User: Which surface does this minibinder cover on its target, a LytR/AlgR family response regulator transcription factor from Bacteroidota?

Target sequence: MEFPVSGNSFVVADAGINNYVGKRSFLVHKRNKYYTVPTDQVAYFYISHEIPVLVTYDRQEYFVNYSLESLQQMLTGRQFYRLNRQYLVSFNAIKEIEHYFARKLLVALTIPTKEKLLVSKEKASSFLKWLENR

Starting binder: SDSPEAKRRKRRAKRAVRKLKAQGVLDDEIARAIIVGVDAATDRAAARRAVRRLRRLRRETDSLLAKFILKNAIKLVRRNKLKNLEFFLEKMAA

The predicted pose of the binder on its target:
């Protein structure tokens, strides 16, 4: 049975990528080399200079060819949360959350980020529920 | 007419493209087209012309890495995002 995929190729699969586990790995490149990065090694994605970047727990960065919106569709919502327009983070990457000005939440990850990660007041309740519903 | 900053960014971006060619990542035709795109990234009409060629090359190449570079170059040239284009090309070449 062929598994149709958005944007262009057939993959023969018994189960849909988006049903239970979502996308399991990324083929990424740096210079003239290719690397396979398992999804469970991804701490977060962010936008750098309008280009999506995959960041691993060992702090390697790779450009990826998917928007954060597309990544949300490909990855399980149980495991990844869209904090804001710029960041899509793994549950396992979240270290602590504290209250911040204007009823926002400040999120600290287990690895450094280039900027403070804020969750808007409008999303704060949804984010906390997402963290609890495990 | 380019500002001194734009001229500097174009030089750096073109140097990155030549490095990618030397690394075997881009063939000569693609590298030349991206260089034209870099020069065009400050001129809306030139950007439109450059993007048409870059899109054709993206469809024609069998290189996944070249397709990735072309996809992002097309986006940044079309939007006149020279600073972002320089950053992207330099990071790919580094």

Model: It covers several strands and their neighbouring loops, mainly with its fourth and fifth helices. The target's strands present His29, Tyr34, Ile51, Phe63 and Val64, and its loops add the polar Arg31, Asn32, His49, Glu50 and Asn65. All structures and outcomes here are computed predictions, with none measured by experiment.

User: Call the best binder so far the parent sequence, and compare each mutant with it. What happens with binder substitutions Phe87 to Ile, Phe88 to Glu and Lys91 to Glu?

Model: They give a predicted loss. On helix 5, Phe87 originally rests against target His49, Phe88 against target Ile51 and Phe63, and Lys91 against that same Phe63. The mutant cannot be placed reliably, perhaps because carboxylates suit this greasy patch poorly.

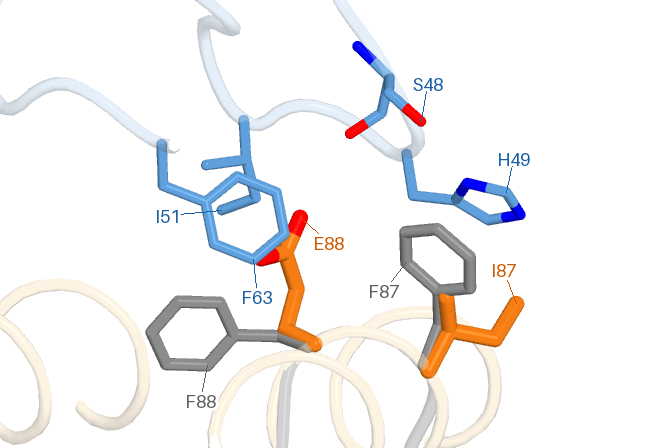
Phe87 to Ile and Phe88 to Glu are overlaid on the parent pose, with old side chains gray, new ones orange, and target Ser48, His49, Ile51 and Phe63 blue. Here and below, any dashes link polar atoms that lie close in one sampled model; some don't hold up in repeat predictions, and the text doesn't count them.

User: What about Leu76 to Gly, Lys81 to Arg and Phe87 to Leu?

Model: A loss is predicted, with an uncertain binding position. In the parent sequence, Leu76 grazes target Glu50 and Ile51, and loop residue Lys81 forms a salt bridge with that glutamate. Glycine may loosen helix 4, and leucine offers target His49 no aromatic ring.

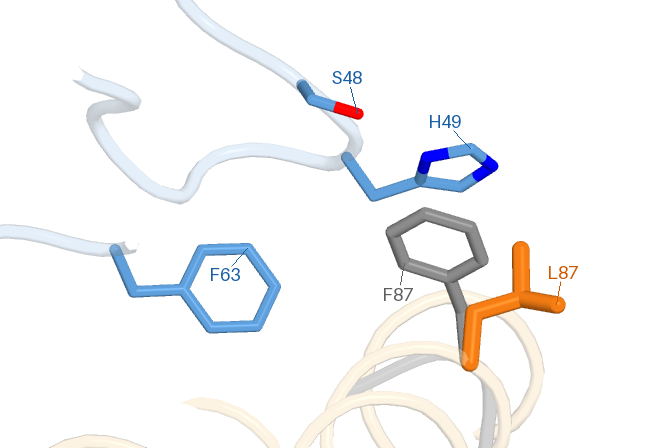
Phe87 to Leu is overlaid on the parent pose near target Ser48, His49 and Phe63.

User: And Asn80 to Lys with Asn84 to His?

Model: The prediction is essentially unchanged, so the parent sequence stays. Loop position 80 makes no lasting contact either way. On helix 5, His84 packs against target His49 and Glu50, possibly offsetting the hydrogen bonds that Asn84 makes to them.

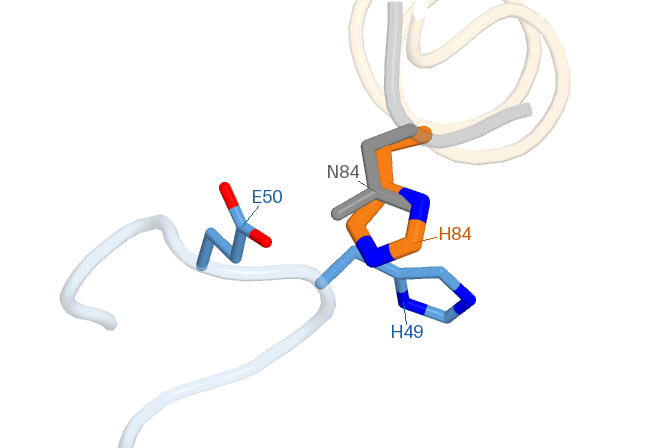
Asn84 to His appears beside target His49 and Glu50.

User: How do Leu65 to Met and Phe68 to Tyr fare?

Model: This mutant is a predicted loss. In the parent's helix 4, Leu65 touches target His29 and hydrogen-bonds through its backbone to target Tyr34, while Phe68 nestles among target His29, Phe63, Val64 and Asn65. No dependable pose emerges; the added hydroxyl may fit badly, but methionine could also be responsible.

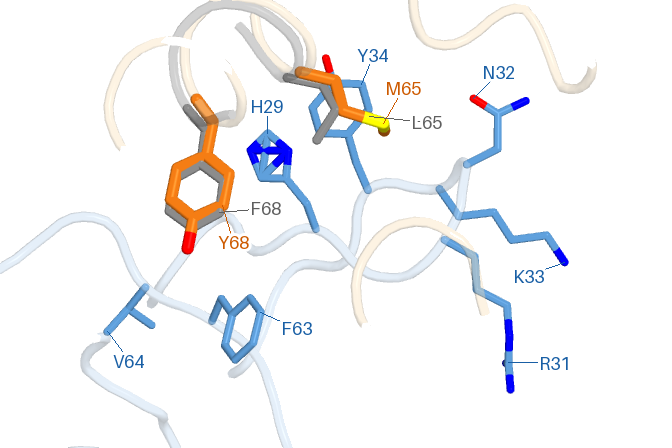
Phe68 to Tyr and Leu65 to Met are shown with target His29, Tyr34, Phe63 and Val64.

User: What comes of Ala22 to Lys, Leu65 to Val and Asn72 to Gln?

Model: They bring a predicted gain, and this mutant becomes the parent sequence. Val65 keeps the leucine's contacts and adds packing against target Tyr34, which its compact, branched shape may favor. Gln72 lies against target Ile51 as the asparagine does, position 22 makes no steady contact, and binder Phe68 loses touch with target His29. Valine is a plausible cause, though it is not tested alone.

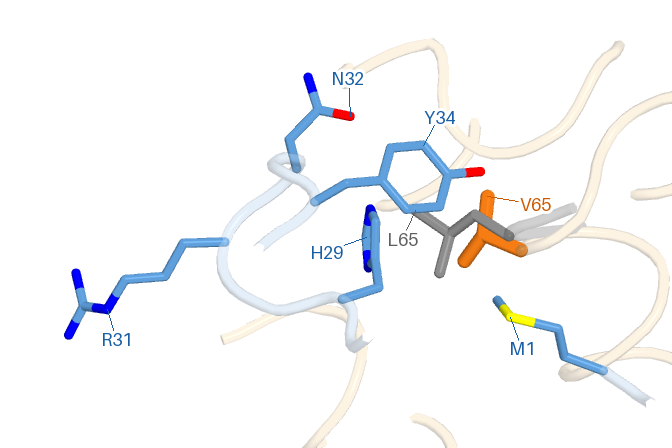
Leu65 to Val is drawn with target His29, Asn32 and Tyr34.

User: What about Phe68 to Arg and Ala94 to Leu?

Model: The predicted loss is large, and no trustworthy pose remains. Arginine puts a charge where a ring meets target Phe63, Val64 and Asn65. That probably matters more than replacing terminal Ala94, which only brushes target Arg31.

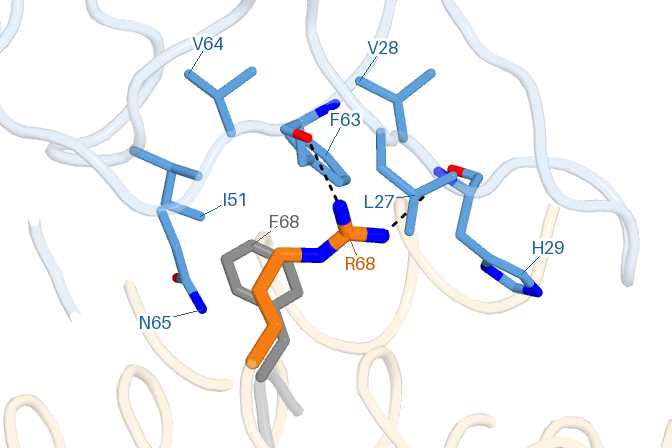
Phe68 to Arg appears with target His29, Ile51, Phe63, Val64 and Asn65.

User: And Lys71 to Glu with Phe87 to His?

Model: That pair yields a predicted loss. Lys71, on helix 4, packs against and hydrogen-bonds to target Asn65, whereas Glu71 finds no steady partner. His87 still touches target His49 and adds a hydrogen bond to it, and binder Asn84 gains one to target Glu50, but these apparently do not compensate.

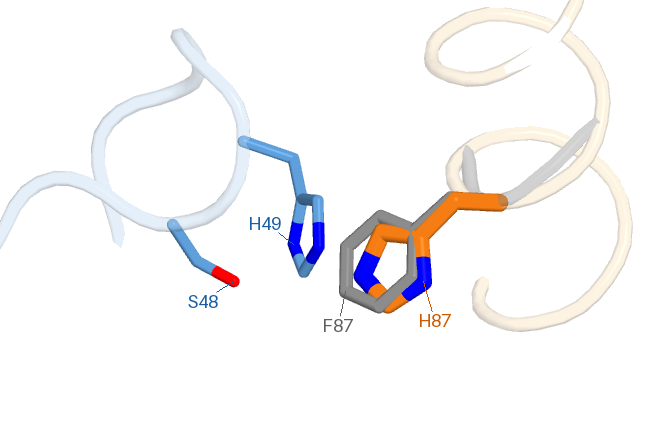
Phe87 to His is shown near target Ser48 and His49, with the parent overlaid on the mutant's pose.

User: How about Arg58 to Asn, Val65 to Phe and Phe68 to Gln?

Model: The result is a predicted loss. Position 58, on helix 3, gives up a salt bridge to target Glu2, and Phe65 packs against target Asn32 in place of Tyr34. Gln68 hydrogen-bonds to target His29 and Asn65 but leaves target Phe63 and Val64. Binder Gln72 also leaves target Ile51, replacing binder Lys71 as a hydrogen-bond partner of target Asn65. Polar contacts seem a poor trade for nonpolar packing here.

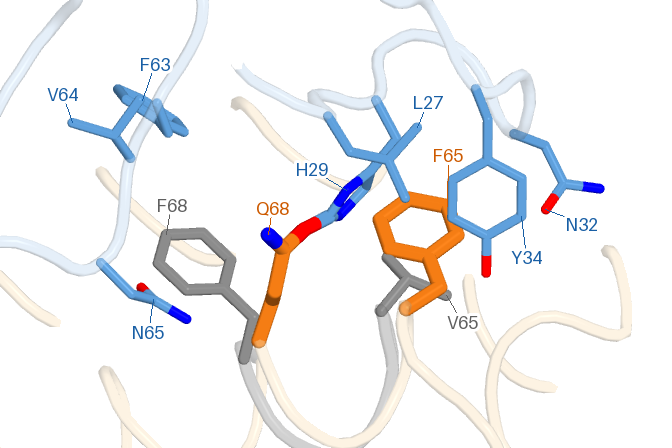
Phe68 to Gln and Val65 to Phe are drawn with target His29, Asn32, Tyr34, Phe63 and Asn65.

User: What do Gln23 to His and Lys91 to Ser do?

Model: They leave the prediction about level and are not kept. His23, on helix 1, preserves a backbone hydrogen bond to target Asn32, and Ser91 still touches target Phe63. Neither contact appears to need the original side chain.

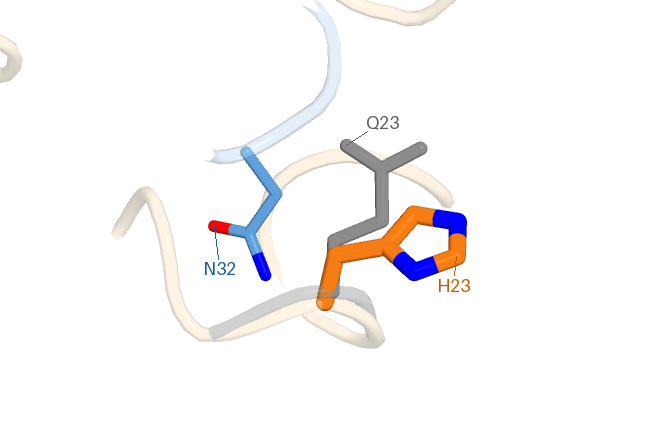
Gln23 to His appears beside target Asn32.

User: And Gln23 to Leu, Phe68 to Val, Leu76 to Ile and Phe87 to Met?

Model: Together they cause a large predicted loss, with no reliable placement. The parent's Gln23 bonds to target Asn32 through its backbone, and Leu76 only skims target Glu50. The likelier cost is removing the rings that face target Phe63 and His49.

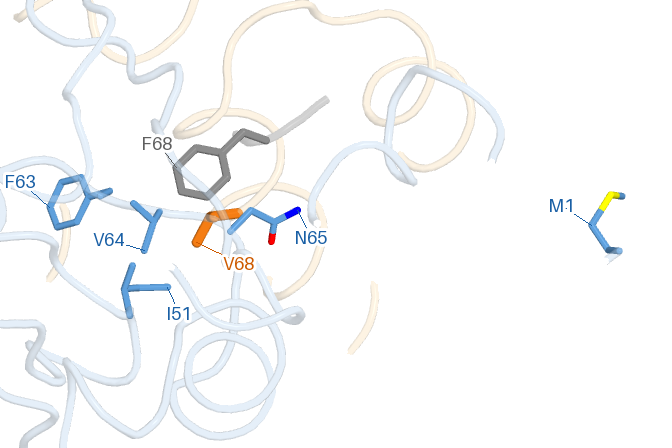
Phe68 to Val is shown with target Ile51, Phe63, Val64 and Asn65.

User: What about Gln23 to Asp, Phe68 to Pro, Gln72 to Glu and Phe87 to Glu?

Model: A large loss is predicted, and the new contacts cannot be assigned. Proline removes the ring against target Phe63 and may distort helix 4, while glutamates put charge where neutral side chains meet target Ile51 and His49.

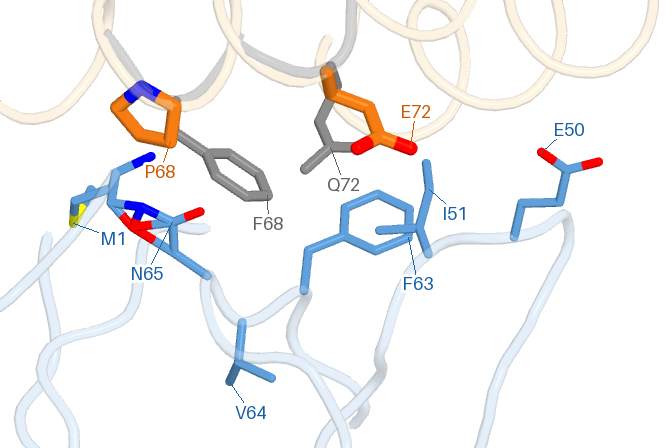
Phe68 to Pro and Gln72 to Glu are overlaid on the parent pose near target Glu50, Ile51, Phe63 and Asn65.

User: How do Gln23 to His, Lys67 to Phe, Gln72 to His and Met92 to Tyr compare?

Model: They come out as a large predicted loss, without a settled pose. In the parent sequence, Lys67 grazes target Met1, Gln72 meets target Ile51, and Met92 meets target Phe63. Rigid rings may fit poorly in place of these flexible chains. His23 is a weaker suspect, since an earlier mutant tolerates it.

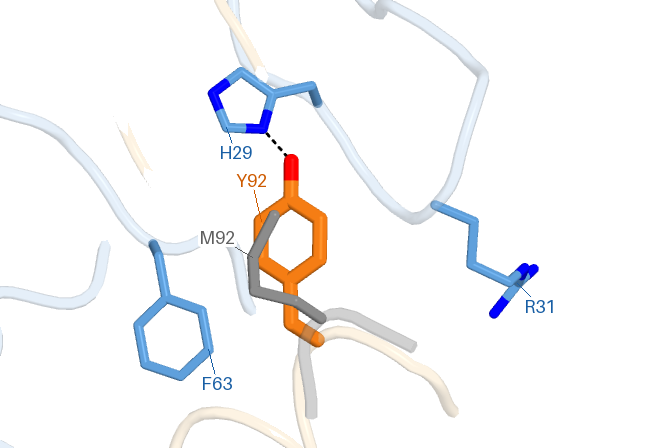
Met92 to Tyr is drawn with target His29, Arg31 and Phe63.

User: And Lys71 to Ala, Lys75 to Met and Phe88 to Thr?

Model: Here the prediction is a large loss, and the binder's position is unclear. The lysines' hydrogen bonds to target Asn65 and the backbone of target Glu50 are no longer possible, and threonine probably covers target Ile51 and Phe63 less well than phenylalanine.

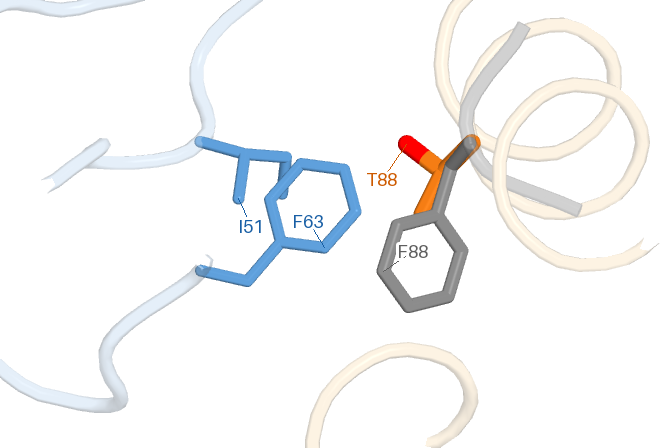
Phe88 to Thr appears with target Ile51 and Phe63.

User: What happens with Gln23 to Thr and Phe87 to Trp?

Model: A large predicted gain makes this the new parent sequence. Where Phe87 packs only against target His49, Trp87 also reaches target Ser48 and Phe63. Thr23 simply retains the backbone bond to target Asn32, so the broader indole ring is the likelier cause, though the substitutions are not separated.

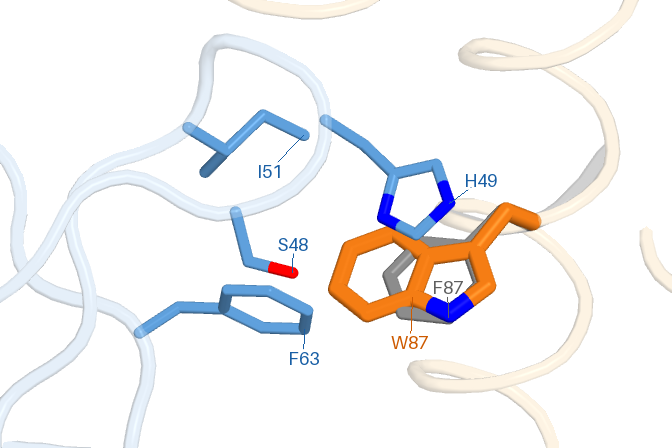
Phe87 to Trp is shown with target Ser48, His49, Ile51 and Phe63.

User: How about Val25 to Ala, Phe68 to Thr, Asn84 to Asp and Ala94 to Val?

Model: These amount to a predicted loss. Thr68 touches target Phe3 and hydrogen-bonds to target Asn65, but abandons target Phe63 and Val64. Asp84 bonds to target His49 yet sits near target Glu50, which may repel it. In the binder's loops, Ala25 loses faint contact with target His29 and Asn32, and Val94 still just brushes target Arg31.

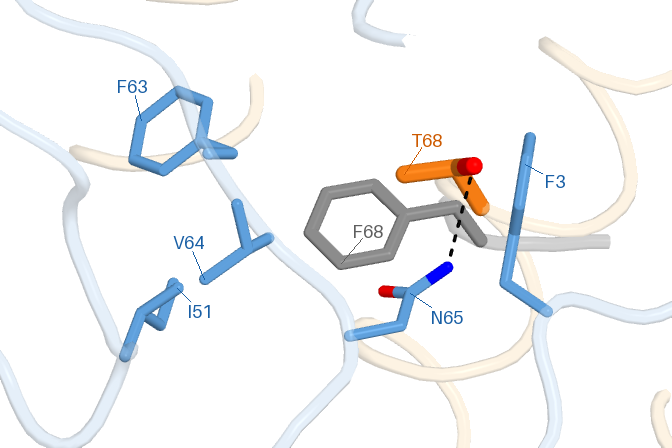
Phe68 to Thr is drawn with target Phe3, Phe63, Val64 and Asn65.

User: And Thr23 to Lys, Arg79 to Lys, Lys81 to His and Lys91 to Gln?

Model: This mutant shows a predicted gain and is carried forward. Lys79 keeps the salt bridge to target Glu50, while His81 replaces its own with a hydrogen bond. That glutamate also gains packing from binder Leu76 and a hydrogen bond from binder Asn84. Gln91 stays against target Phe63, and binder Phe68 trades target Val64 for His29. Position 23 loses its bond to target Asn32, Asn84 its bond to the target's His49 backbone, and Trp87 its contact with target Ser48. A closer fit around target Glu50 may outweigh these losses, but the contacts do not settle it.

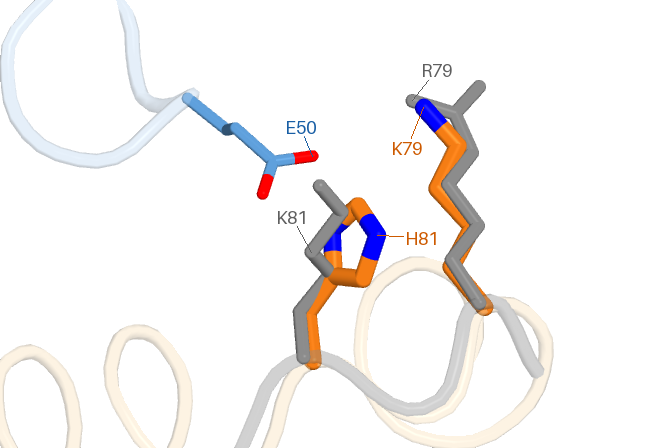
Lys81 to His and Arg79 to Lys appear beside target Glu50.

User: Which design is best overall, and what does this target want from a binder?

Model: That mutant is best, with a large predicted gain over the start and a confidently modelled interface. It carries Lys22, Lys23, Val65, Gln72, Lys79, His81, Trp87 and Gln91.

Final binder: SDSPEAKRRKRRAKRAVRKLKKKGVLDDEIARAIIVGVDAATDRAAARRAVRRLRRLRRETDSLVAKFILKQAIKLVRKNHLKNLEWFLEQMAA

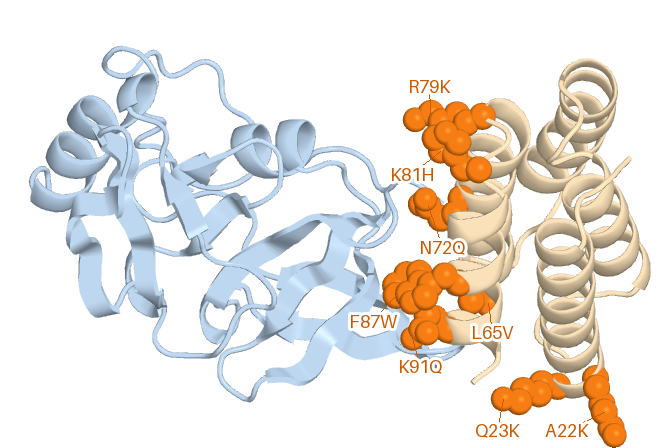
The whole final complex has the target in pale blue, the binder in pale orange, and side chains that differ from the start as orange spheres.

Because the substitutions come in groups, single-position preferences are inferences. The predictions favor an aromatic core on the binder: Phe68 and Phe88 against target Phe63 and its neighbours, and Trp87 spanning target His49 and Phe63. Beside it, they favor compact Val65 against target His29 and Tyr34, Gln72 against target Ile51, and flexible Met92 against target Phe63.

At the rim, they favor Lys71 facing target Glu2 and Asn65, and positive or hydrogen-bonding side chains at binder positions 75, 79, 81 and 84 around target Glu50. Binder positions 23 and 91 accept several polar residues. The predictions disfavor replacing Phe68, even with tyrosine, shrinking the aromatic side chains at 87 or 88, and placing acidic groups against the nonpolar patch or beside target Glu50.